# Minibinder Design Against the Flagellar Secretion Chaperone FliS

The target is the flagellar secretion chaperone FliS from a Nitrospirota bacterium. Every structure, contact and ranking described here is computed; nothing has been measured at the bench.

Target sequence: MLSYTTATQAYRTMEATTSHPLDLVIMLYDGAVGFMSKARAAIDSGNIADKSRYLSKSVAIIEELLKSLNPDVDSEVTANLQELYLYLMKELTEINLTSDAERLDRAVRIVTTLRDAWKEVRAQEKNRTTVSSP

Starting binder sequence: SEETRMEILTLLGAFYVRYYFAPPEEQKEIFDYYFEEIKKRDPNYTRDDLREIVAQFSQLGGIFDYPFDYIEENREELDDLFGGQGFFFNN

Predicted complex (target, then binder):
Amino acid sequence: MLSYTTATQAYRTMEATTSHPLDLVIMLYDGAVGFMSKARAAIDSGNIADKSRYLSKSVAIIEELLKSLNPDVDSEVTANLQELYLYLMKELTEINLTSDAERLDRAVRIVTTLRDAWKEVRAQEKNRTTVSSP
Amino acid sequence: SEETRMEILTLLGAFYVRYYFAPPEEQKEIFDYYFEEIKKRDPNYTRDDLREIVAQFSQLGGIFDYPFDYIEENREELDDLFGGQGFFFNN
């Protein structure tokens, strides 16, 4: 059902900003980094409930990335990503049990490195789109 | 070690993404950068090892099935996480 002008404009804005496949991948990676960062803060403050909540949310995003790997792409890249995502899910689960901040910092660096690669590609694509064609 | 292996897999994943989408004039710089980063973790790693990875490239743009159900199912929480006000027009 269509809603008022404000809802329609918000929908159009979100659609324009989230319709590109690379933006969706980046959104998942940003989400995972964001939840792990909140979990890191919860560890520092001794907030066990928030730690568990945010680590679980980060695991769910990594699981979504793993499940979304296209099985028809038979490449070393897909196999490596599968191995890496499975490692992250196991590591984050163990971090939740131990509150090991150093292991969490290492997990954050892994996800950030991948996120930054996708962001660089998207930034370069946007620059090509804004450059005048002959 | 497992940690070192994961660092190398991370670098290879980032390399694949950046190299595959890069225009030809940028590919050498990206290759050289990631080769040096990998070599820091595995001194026995060679440029031929990395060239063999490139030779196995197929279609990177298709490695994920789109759309991601998680995003639609969790949109409000992701918006809250990113700290932004939603785009509102209703006064």

## 1. Leu9→Ile and Arg75→Met

Both changes are made to the starting design. In the binder's helix 1, Leu9 packs against the target's Asn80 and Glu83. Arg75, in helix 3, has no lasting contact with the target.

The predicted effect of Leu9→Ile with Arg75→Met on binding is strongly unfavorable, and the starting design remains the best design so far. Ile9 still packs on Glu83 and also reaches Leu84, while its backbone hydrogen-bonds to Asn80. Met75 only grazes the target's Arg12 and Thr13. Nearby, Met6 loses Glu83 and Thr10 loses Leu114. These modest shifts do not explain so large a drop.

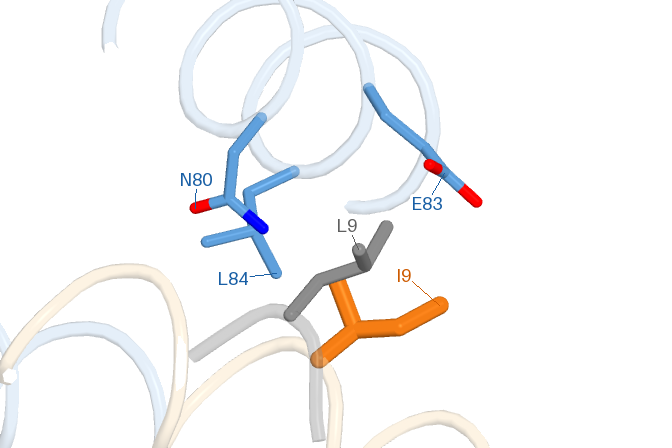
Close-up of Leu9→Ile, with the old side chain in gray, the new one in orange and the target's Asn80, Glu83 and Leu84 in blue. Each close-up shows one of several predicted models, with close polar atoms joined by dashes; some don't hold up in repeat predictions, and the text doesn't count them.

## 2. Met6→Ala and Gly62→Gln

In helix 1 of the binder, Met6 lies over the target's Glu83, Leu84 and Tyr87. Gly62, in helix 3, uses its backbone to hydrogen-bond to the target's Asn70.

The binder bearing Met6→Ala and Gly62→Gln is predicted to outperform the best design so far, so both changes are carried forward. Ala6 keeps only Tyr87, and position 62 keeps its backbone hydrogen bond. Elsewhere, the binder's Glu2 forms a salt bridge with Lys90, Leu9 adds Leu84, and Leu60 packs on Val77. These gains may contribute, but nothing here separates the two changes.

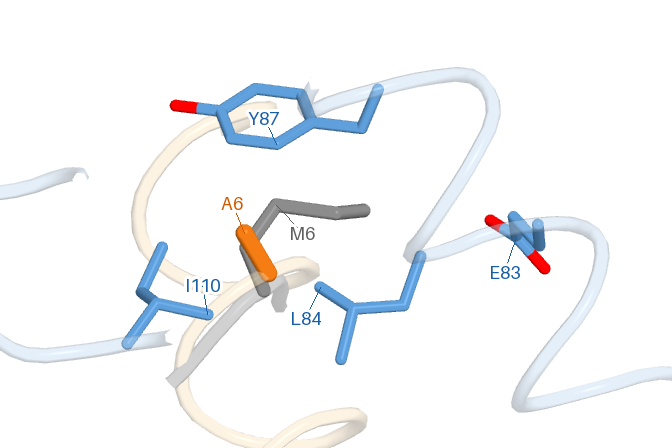
Close-up of Met6→Ala, with the target's Glu83, Leu84, Tyr87 and Ile110 drawn.

## 3. Phe64→Glu, Phe68→Asn and Asp69→Asn

All three residues sit in the binder's helix 3. Phe64 packs on the target's Val25, Leu65, Ser68, Leu69 and Tyr85, and Phe68 on Leu24, Val25, Leu28, Glu64 and Ser68. The backbone of Asp69 hydrogen-bonds to Glu64.

Together, Phe64→Glu, Phe68→Asn and Asp69→Asn are predicted to make the binder bind the target far worse, and they are dropped. Glu64 and Asn69 of the binder find no steady partner, and Asn68 retains only Leu24. The likely reason is polarity: a charged and a polar side chain replace two aromatic ones on a largely greasy surface.

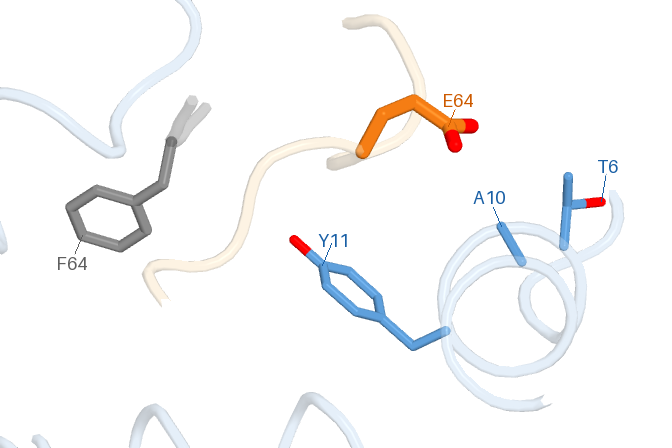
Close-up of Phe64→Glu, with the old binder laid onto the new pose and the target's Thr6, Ala10 and Tyr11 drawn.

## 4. Phe68→Met and Phe89→Met

Phe68 again starts from its packing on the target's Leu24, Val25, Leu28, Glu64 and Ser68. Phe89, in the binder's C-terminal loop, has no steady contact.

Phe68→Met with Phe89→Met is predicted to weaken affinity for the target, and neither change is kept. Met68 packs only on Leu2 and Leu24, and Met89 still touches nothing steadily. The binder's Phe64 gains Trp118 and its Phe88 gains Met27, but Tyr70 loses a backbone hydrogen bond to Glu64. Methionine is greasy but not aromatic, so it probably replaces the broad face of Phe68 poorly.

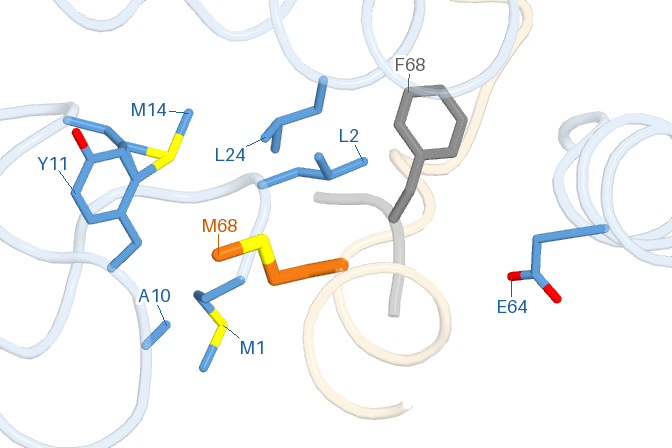
Close-up of Phe68→Met, with the target's Met1, Leu2, Ala10, Tyr11, Met14, Leu24 and Glu64 drawn.

## 5. Arg5→Gln and Leu78→Tyr

Arg5, in helix 1 of the binder, forms a salt bridge with the target's Glu83. Leu78, in helix 3, makes only slight contact with Gly31 and Phe35.

The computed effect of Arg5→Gln with Leu78→Tyr on binding is unfavorable, and the best design so far is unchanged. Tyr78 packs on Met27 and Gly31, and its side chain hydrogen-bonds to the backbone of Met27. Gln5, however, hardly meets Glu83. Being neutral, it cannot replace the salt bridge, which may account for part of the loss. The added tyrosine contacts do not make up for it.

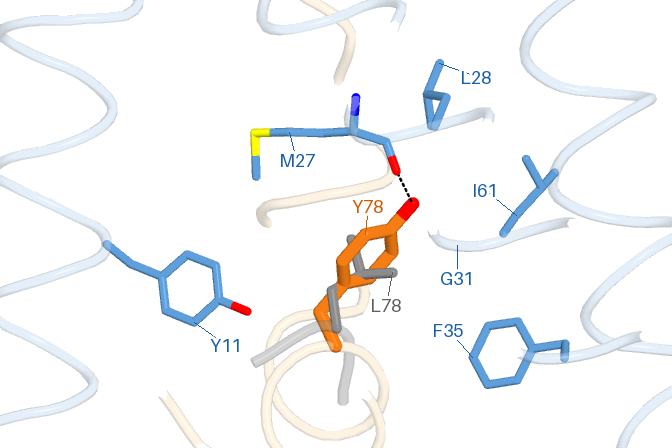
Close-up of Leu78→Tyr, with the target's Tyr11, Met27, Leu28, Gly31, Phe35 and Ile61 drawn.

## 6. Pro67→Leu, Glu77→Lys and Phe89→Leu

Pro67, in the binder's helix 3, only brushes the target's Leu24. Further along that helix, Glu77 packs on Phe35 and Lys57 and forms a salt bridge with Lys57. Phe89, in the loop, has no steady contact.

The binder bearing Pro67→Leu, Glu77→Lys and Phe89→Leu is predicted to outperform the best design so far, and all three changes are carried forward. The pose shifts. Leu67 packs on Val25 and Trp118, Lys77 pairs with Glu64 despite lying close to the target's Lys67, and Leu89 lightly touches Thr18. The binder's Tyr16 also gains a hydrogen bond to Asn80, while Arg18 loses its salt bridge with Glu120. The new nonpolar packing of Leu67 is a plausible help, though no change is tested alone.

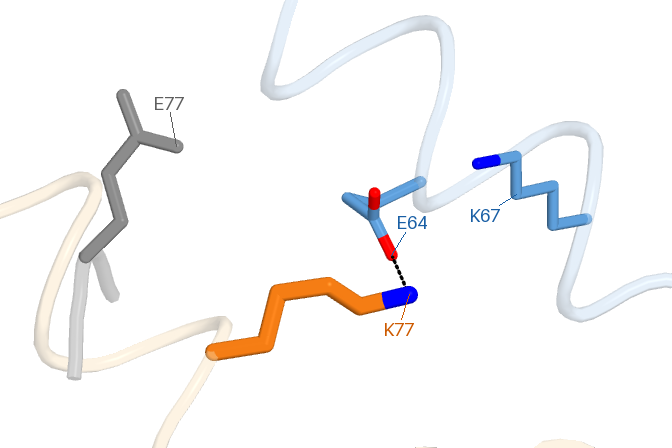
Close-up of Glu77→Lys, with the old binder laid onto the new pose and the target's Glu64 and Lys67 drawn.

## 7. Glu2→Gln, Leu9→Phe and Phe87→Tyr

In helix 1 of the binder, Glu2 packs on the target's Tyr87 and forms a salt bridge with Lys90, while Leu9 packs on Asn80, Glu83 and Leu84. Phe87, in the loop, packs on Met27.

With Glu2→Gln, Leu9→Phe and Phe87→Tyr, the binder is predicted to bind the target about as well as before, and the changes are not adopted. Gln2 loses the salt bridge and most of its contact with Tyr87. Phe9 and Tyr87 of the binder keep the partners of the residues they replace, which fits the nonpolar or aromatic character they retain.

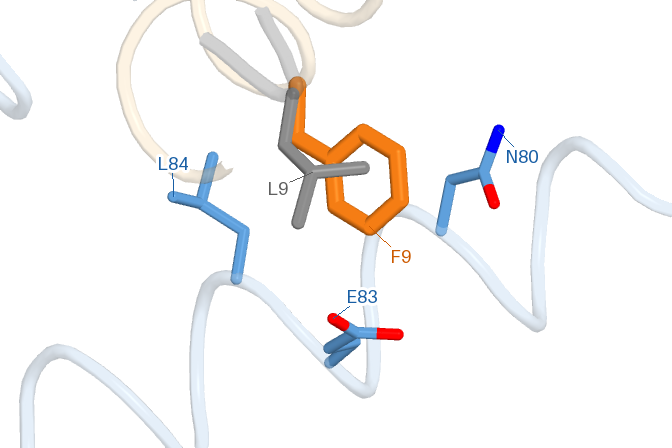
Close-up of Leu9→Phe, with the target's Asn80, Glu83 and Leu84 drawn.

## 8. Arg5→Ala, Ile63→Met and Leu89→Met

Arg5 of the binder holds its salt bridge with the target's Glu83. Ile63, in helix 3, packs on Val73, Val77 and Thr78, and Leu89, in the loop, just touches Thr18.

Arg5→Ala, Ile63→Met and Leu89→Met together are predicted to weaken affinity for the target severely, and none is kept. The model no longer places this binder on the target with any confidence, so there are no new contacts to interpret. Alanine carries no charge to pair with Glu83, which may contribute, but the three changes cannot be separated.

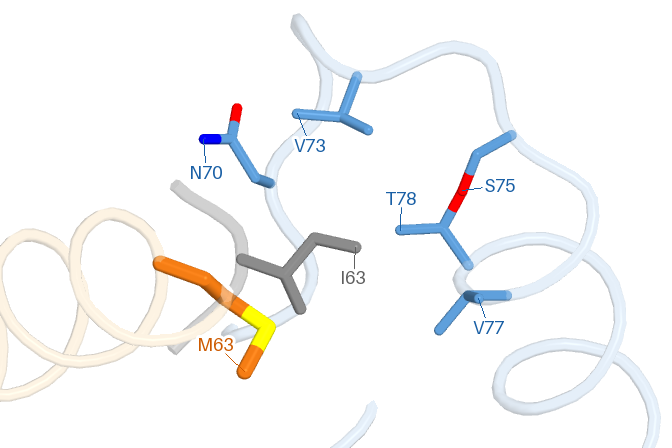
Close-up of Ile63→Met, with the variant laid onto the earlier design's pose and the target's Asn70, Val73, Ser75, Val77 and Thr78 drawn.

## 9. Ala6→Met and Leu89→Phe

Ala6 of the binder's helix 1 packs on the target's Tyr87, and Leu89 in the loop lightly touches Thr18. Both changes restore the starting residues.

The predicted effect of Ala6→Met with Leu89→Phe on binding is close to null, and the best design so far stands. Met6 regains Glu83 and Leu84 alongside Tyr87, while Phe89 touches Thr18 no more firmly than leucine does. The binder's Glu2 loses its salt bridge with Lys90. The larger side chain at position 6 reaches more of the target without a predicted benefit.

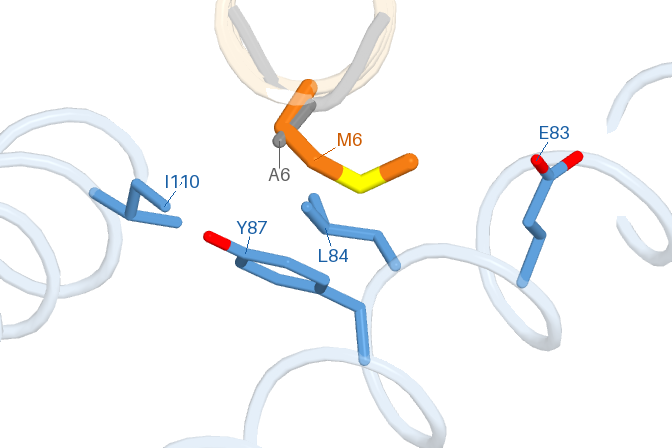
Close-up of Ala6→Met, with the target's Glu83, Leu84, Tyr87 and Ile110 drawn.

## 10. Glu26→Gln, Tyr66→Glu and Phe82→Ile

Glu26, in the binder's helix 2, hydrogen-bonds to the target's Gln124. In helix 3, Tyr66 packs on Ser68, Leu69, Asn70 and Pro71, and Phe82 on Leu28, Gly31 and Ile61.

The binder bearing Glu26→Gln, Tyr66→Glu and Phe82→Ile is predicted to perform about like the best design so far, which is retained. Gln26 keeps the hydrogen bond. Glu66 is left with Asn70, to which it also hydrogen-bonds, and Ile82 moves to Met27. A polar partner for Asn70 may offset some of the lost tyrosine packing.

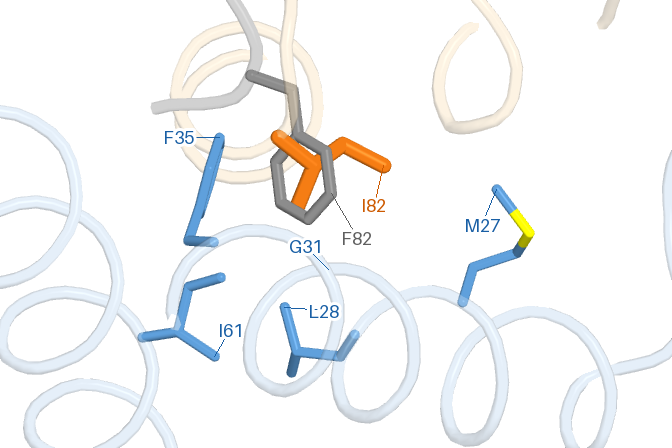
Close-up of Phe82→Ile, with the target's Met27, Leu28, Gly31, Phe35 and Ile61 drawn.

## 11. Thr10→Ile, Leu12→Gln and Ile71→Gln

In helix 1 of the binder, Thr10 packs on the target's Ile110 and Thr113, and Leu12 only skims Asn80. Ile71, in helix 3, packs on Leu24, Val25 and Leu28.

Thr10→Ile, Leu12→Gln and Ile71→Gln are predicted to make the binder bind the target far worse, and they are discarded. Ile10 adds Leu84 and Gln12 hydrogen-bonds to Asn80, but Gln71 keeps only Leu24. A polar side chain among nonpolar target residues is the likeliest problem, though the changes are not tested apart.

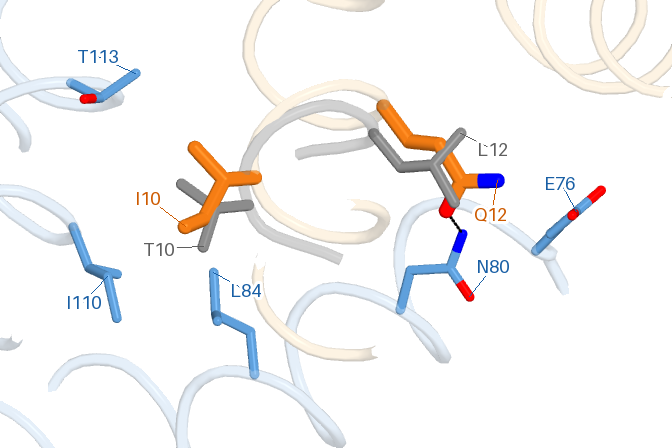
Close-up of Thr10→Ile and Leu12→Gln, with the target's Glu76, Asn80, Leu84, Ile110 and Thr113 drawn.

## 12. Phe88→Gln and Leu89→Phe

Both residues lie in the binder's C-terminal loop. Phe88 packs on the target's Leu24, Met27 and Leu28, while Leu89 makes slight contact with Thr18.

Phe88→Gln with Leu89→Phe is predicted to leave affinity for the target about as it is, and the best design so far does not change. Gln88 has no steady contact, but Phe89 now packs on Leu24 and Met27. One aromatic residue appears to stand in for its neighbor.

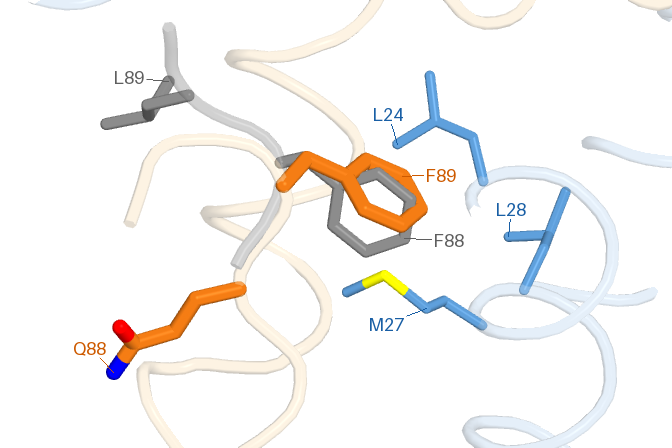
Close-up of Phe88→Gln and Leu89→Phe, with the old binder laid onto the new pose and the target's Leu24, Met27 and Leu28 drawn.

## 13. Glu2→Lys and Lys77→Glu

Glu2 of the binder packs on the target's Tyr87 and pairs with Lys90. At the other end of the interface, Lys77 packs on and pairs with Glu64, with the target's Lys67 close by.

The computed effect of Glu2→Lys with Lys77→Glu on binding is roughly null, and neither change is adopted. Lys2 now lies near Lys90, and Glu77 near Glu64, so each attraction becomes a like-charge approach. That this costs so little suggests that neither charge pair contributes much.

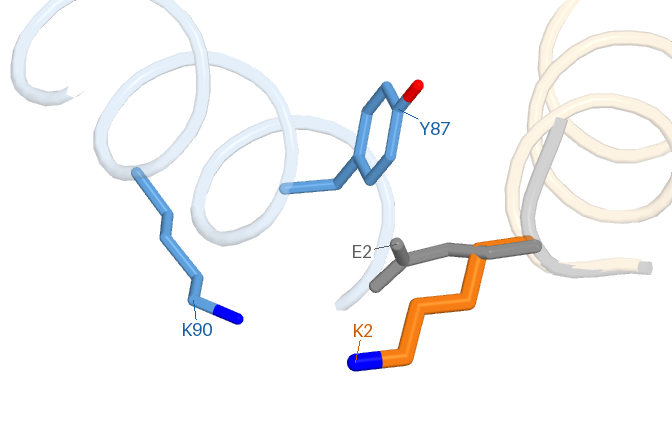
Close-up of Glu2→Lys, with the target's Tyr87 and Lys90 drawn.

## 14. Ala14→Asp, Tyr66→Ile and Leu81→Met

Ala14, in helix 1 of the binder, lightly touches the target's Thr113, Leu114 and Ala117. In helix 3, Tyr66 packs on Ser68, Leu69, Asn70 and Pro71, and Leu81 on Ala60.

The binder bearing Ala14→Asp, Tyr66→Ile and Leu81→Met is predicted to underperform the best design so far, which is kept. Asp14 packs on Thr113, Ile66 retains only Asn70, and Met81 extends to Ile61 and Glu64. The negative charge that Asp14 brings near Leu114 and Ala117 is a possible cause, but the combination leaves this open.

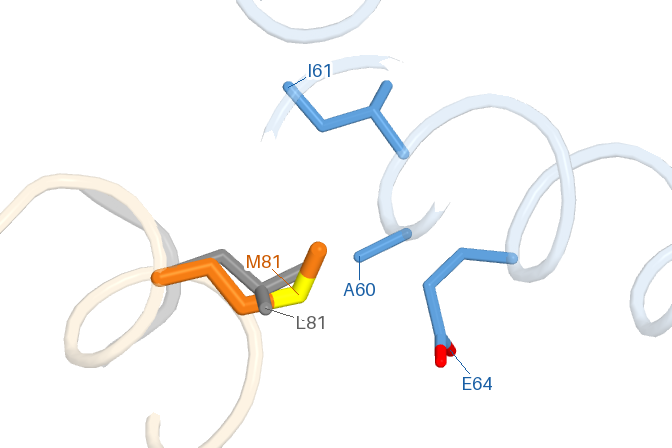
Close-up of Leu81→Met, with the target's Ala60, Ile61 and Glu64 drawn.

## 15. Ala6→Asn, Leu9→Ala and Phe64→Ile

In helix 1 of the binder, Ala6 packs on the target's Tyr87 and Leu9 on Asn80, Glu83 and Leu84. Phe64, in helix 3, packs on Trp118.

With Ala6→Asn, Leu9→Ala and Phe64→Ile, the binder is predicted to bind the target about equally well, and the changes are not carried forward. Asn6 keeps Tyr87 and Ile64 keeps Trp118. Ala9 loses its side-chain packing, though its backbone hydrogen-bonds to Asn80. Salt bridges from the binder's Glu2 and Arg5 also disappear. Ile64 remains nonpolar, which probably suits Trp118.

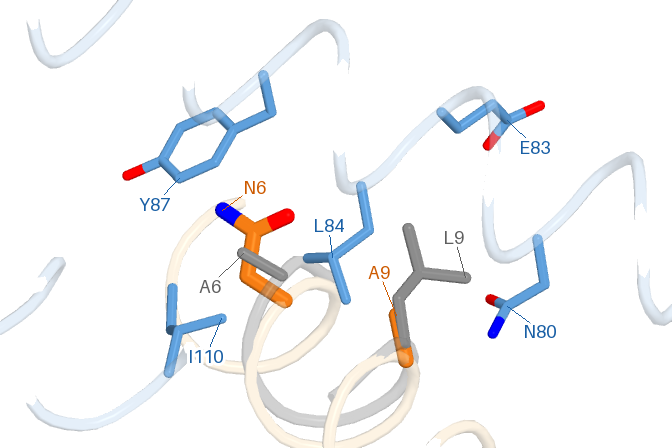
Close-up of Leu9→Ala and Ala6→Asn, with the target's Asn80, Glu83, Leu84, Tyr87 and Ile110 drawn.

## 16. Gln62→Leu and Tyr66→His

Both residues are in the binder's helix 3. Gln62 packs on the target's Val73 and hydrogen-bonds to Asn70 through its backbone, while Tyr66 packs on Ser68, Leu69, Asn70 and Pro71.

Gln62→Leu with Tyr66→His is predicted to leave affinity for the target much as it was, and neither change is kept. Leu62 preserves both contacts. His66 packs on Asn70 and Pro71, and its side chain hydrogen-bonds to the backbone of Ser68. Histidine is both aromatic and polar, which may be why it substitutes acceptably for tyrosine.

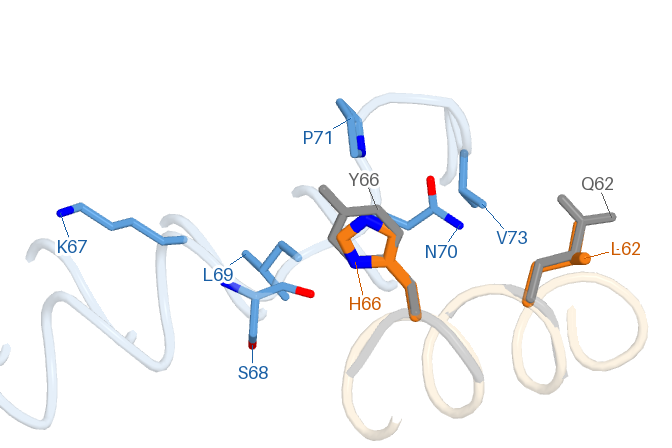
Close-up of Tyr66→His and Gln62→Leu, with the target's Lys67, Ser68, Leu69, Asn70, Pro71 and Val73 drawn.

## Overall best design

The overall best is the binder from design 6, which carries Met6→Ala, Gly62→Gln, Pro67→Leu, Glu77→Lys and Phe89→Leu. It is predicted to bind far better than the starting design.

Final binder sequence: SEETRAEILTLLGAFYVRYYFAPPEEQKEIFDYYFEEIKKRDPNYTRDDLREIVAQFSQLGQIFDYLFDYIEENREKLDDLFGGQGFFLNN

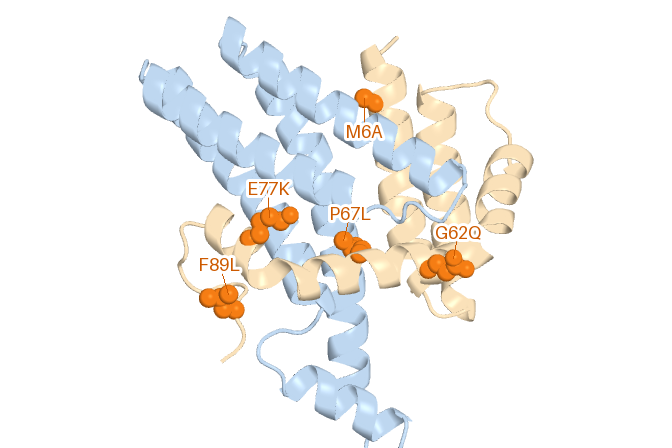
The whole final complex, with the target in pale blue, the binder in pale orange and the side chains that differ from the start as orange spheres.

## What this target wants from a binder

The predictions favor a nonpolar face on the binder's helix 3, set against the target's Leu24, Val25, Leu28 and Trp118. Position 68 appears to need an aromatic side chain, since both asparagine and methionine accompany losses there. Position 64 should be nonpolar: isoleucine is tolerated, whereas glutamate appears in a far weaker combination. Position 71 probably needs a greasy residue as well, and leucine at 67 belongs to a favorable set.

Arginine at position 5, facing Glu83, is worth keeping, as both replacements coincide with losses, though never alone. Isoleucine at 63 also merits caution about change, on the evidence of one combined design.

Other positions look forgiving. Position 2 accepts glutamine or lysine, position 6 accepts methionine or asparagine, and position 62 accepts leucine. Position 66 tolerates glutamate or histidine, while isoleucine there is in doubt. Position 9 accepts phenylalanine or alanine, so the poor result with isoleucine remains unexplained. In the loop, an aromatic residue at 88 or 89 seems sufficient to cover Leu24 and Met27.

The main thing to avoid is polarity or charge facing the greasy patch. Nor is a longer list of contacts a reliable guide: tyrosine at 78 and methionine at 81 both gain contacts within designs predicted to be worse.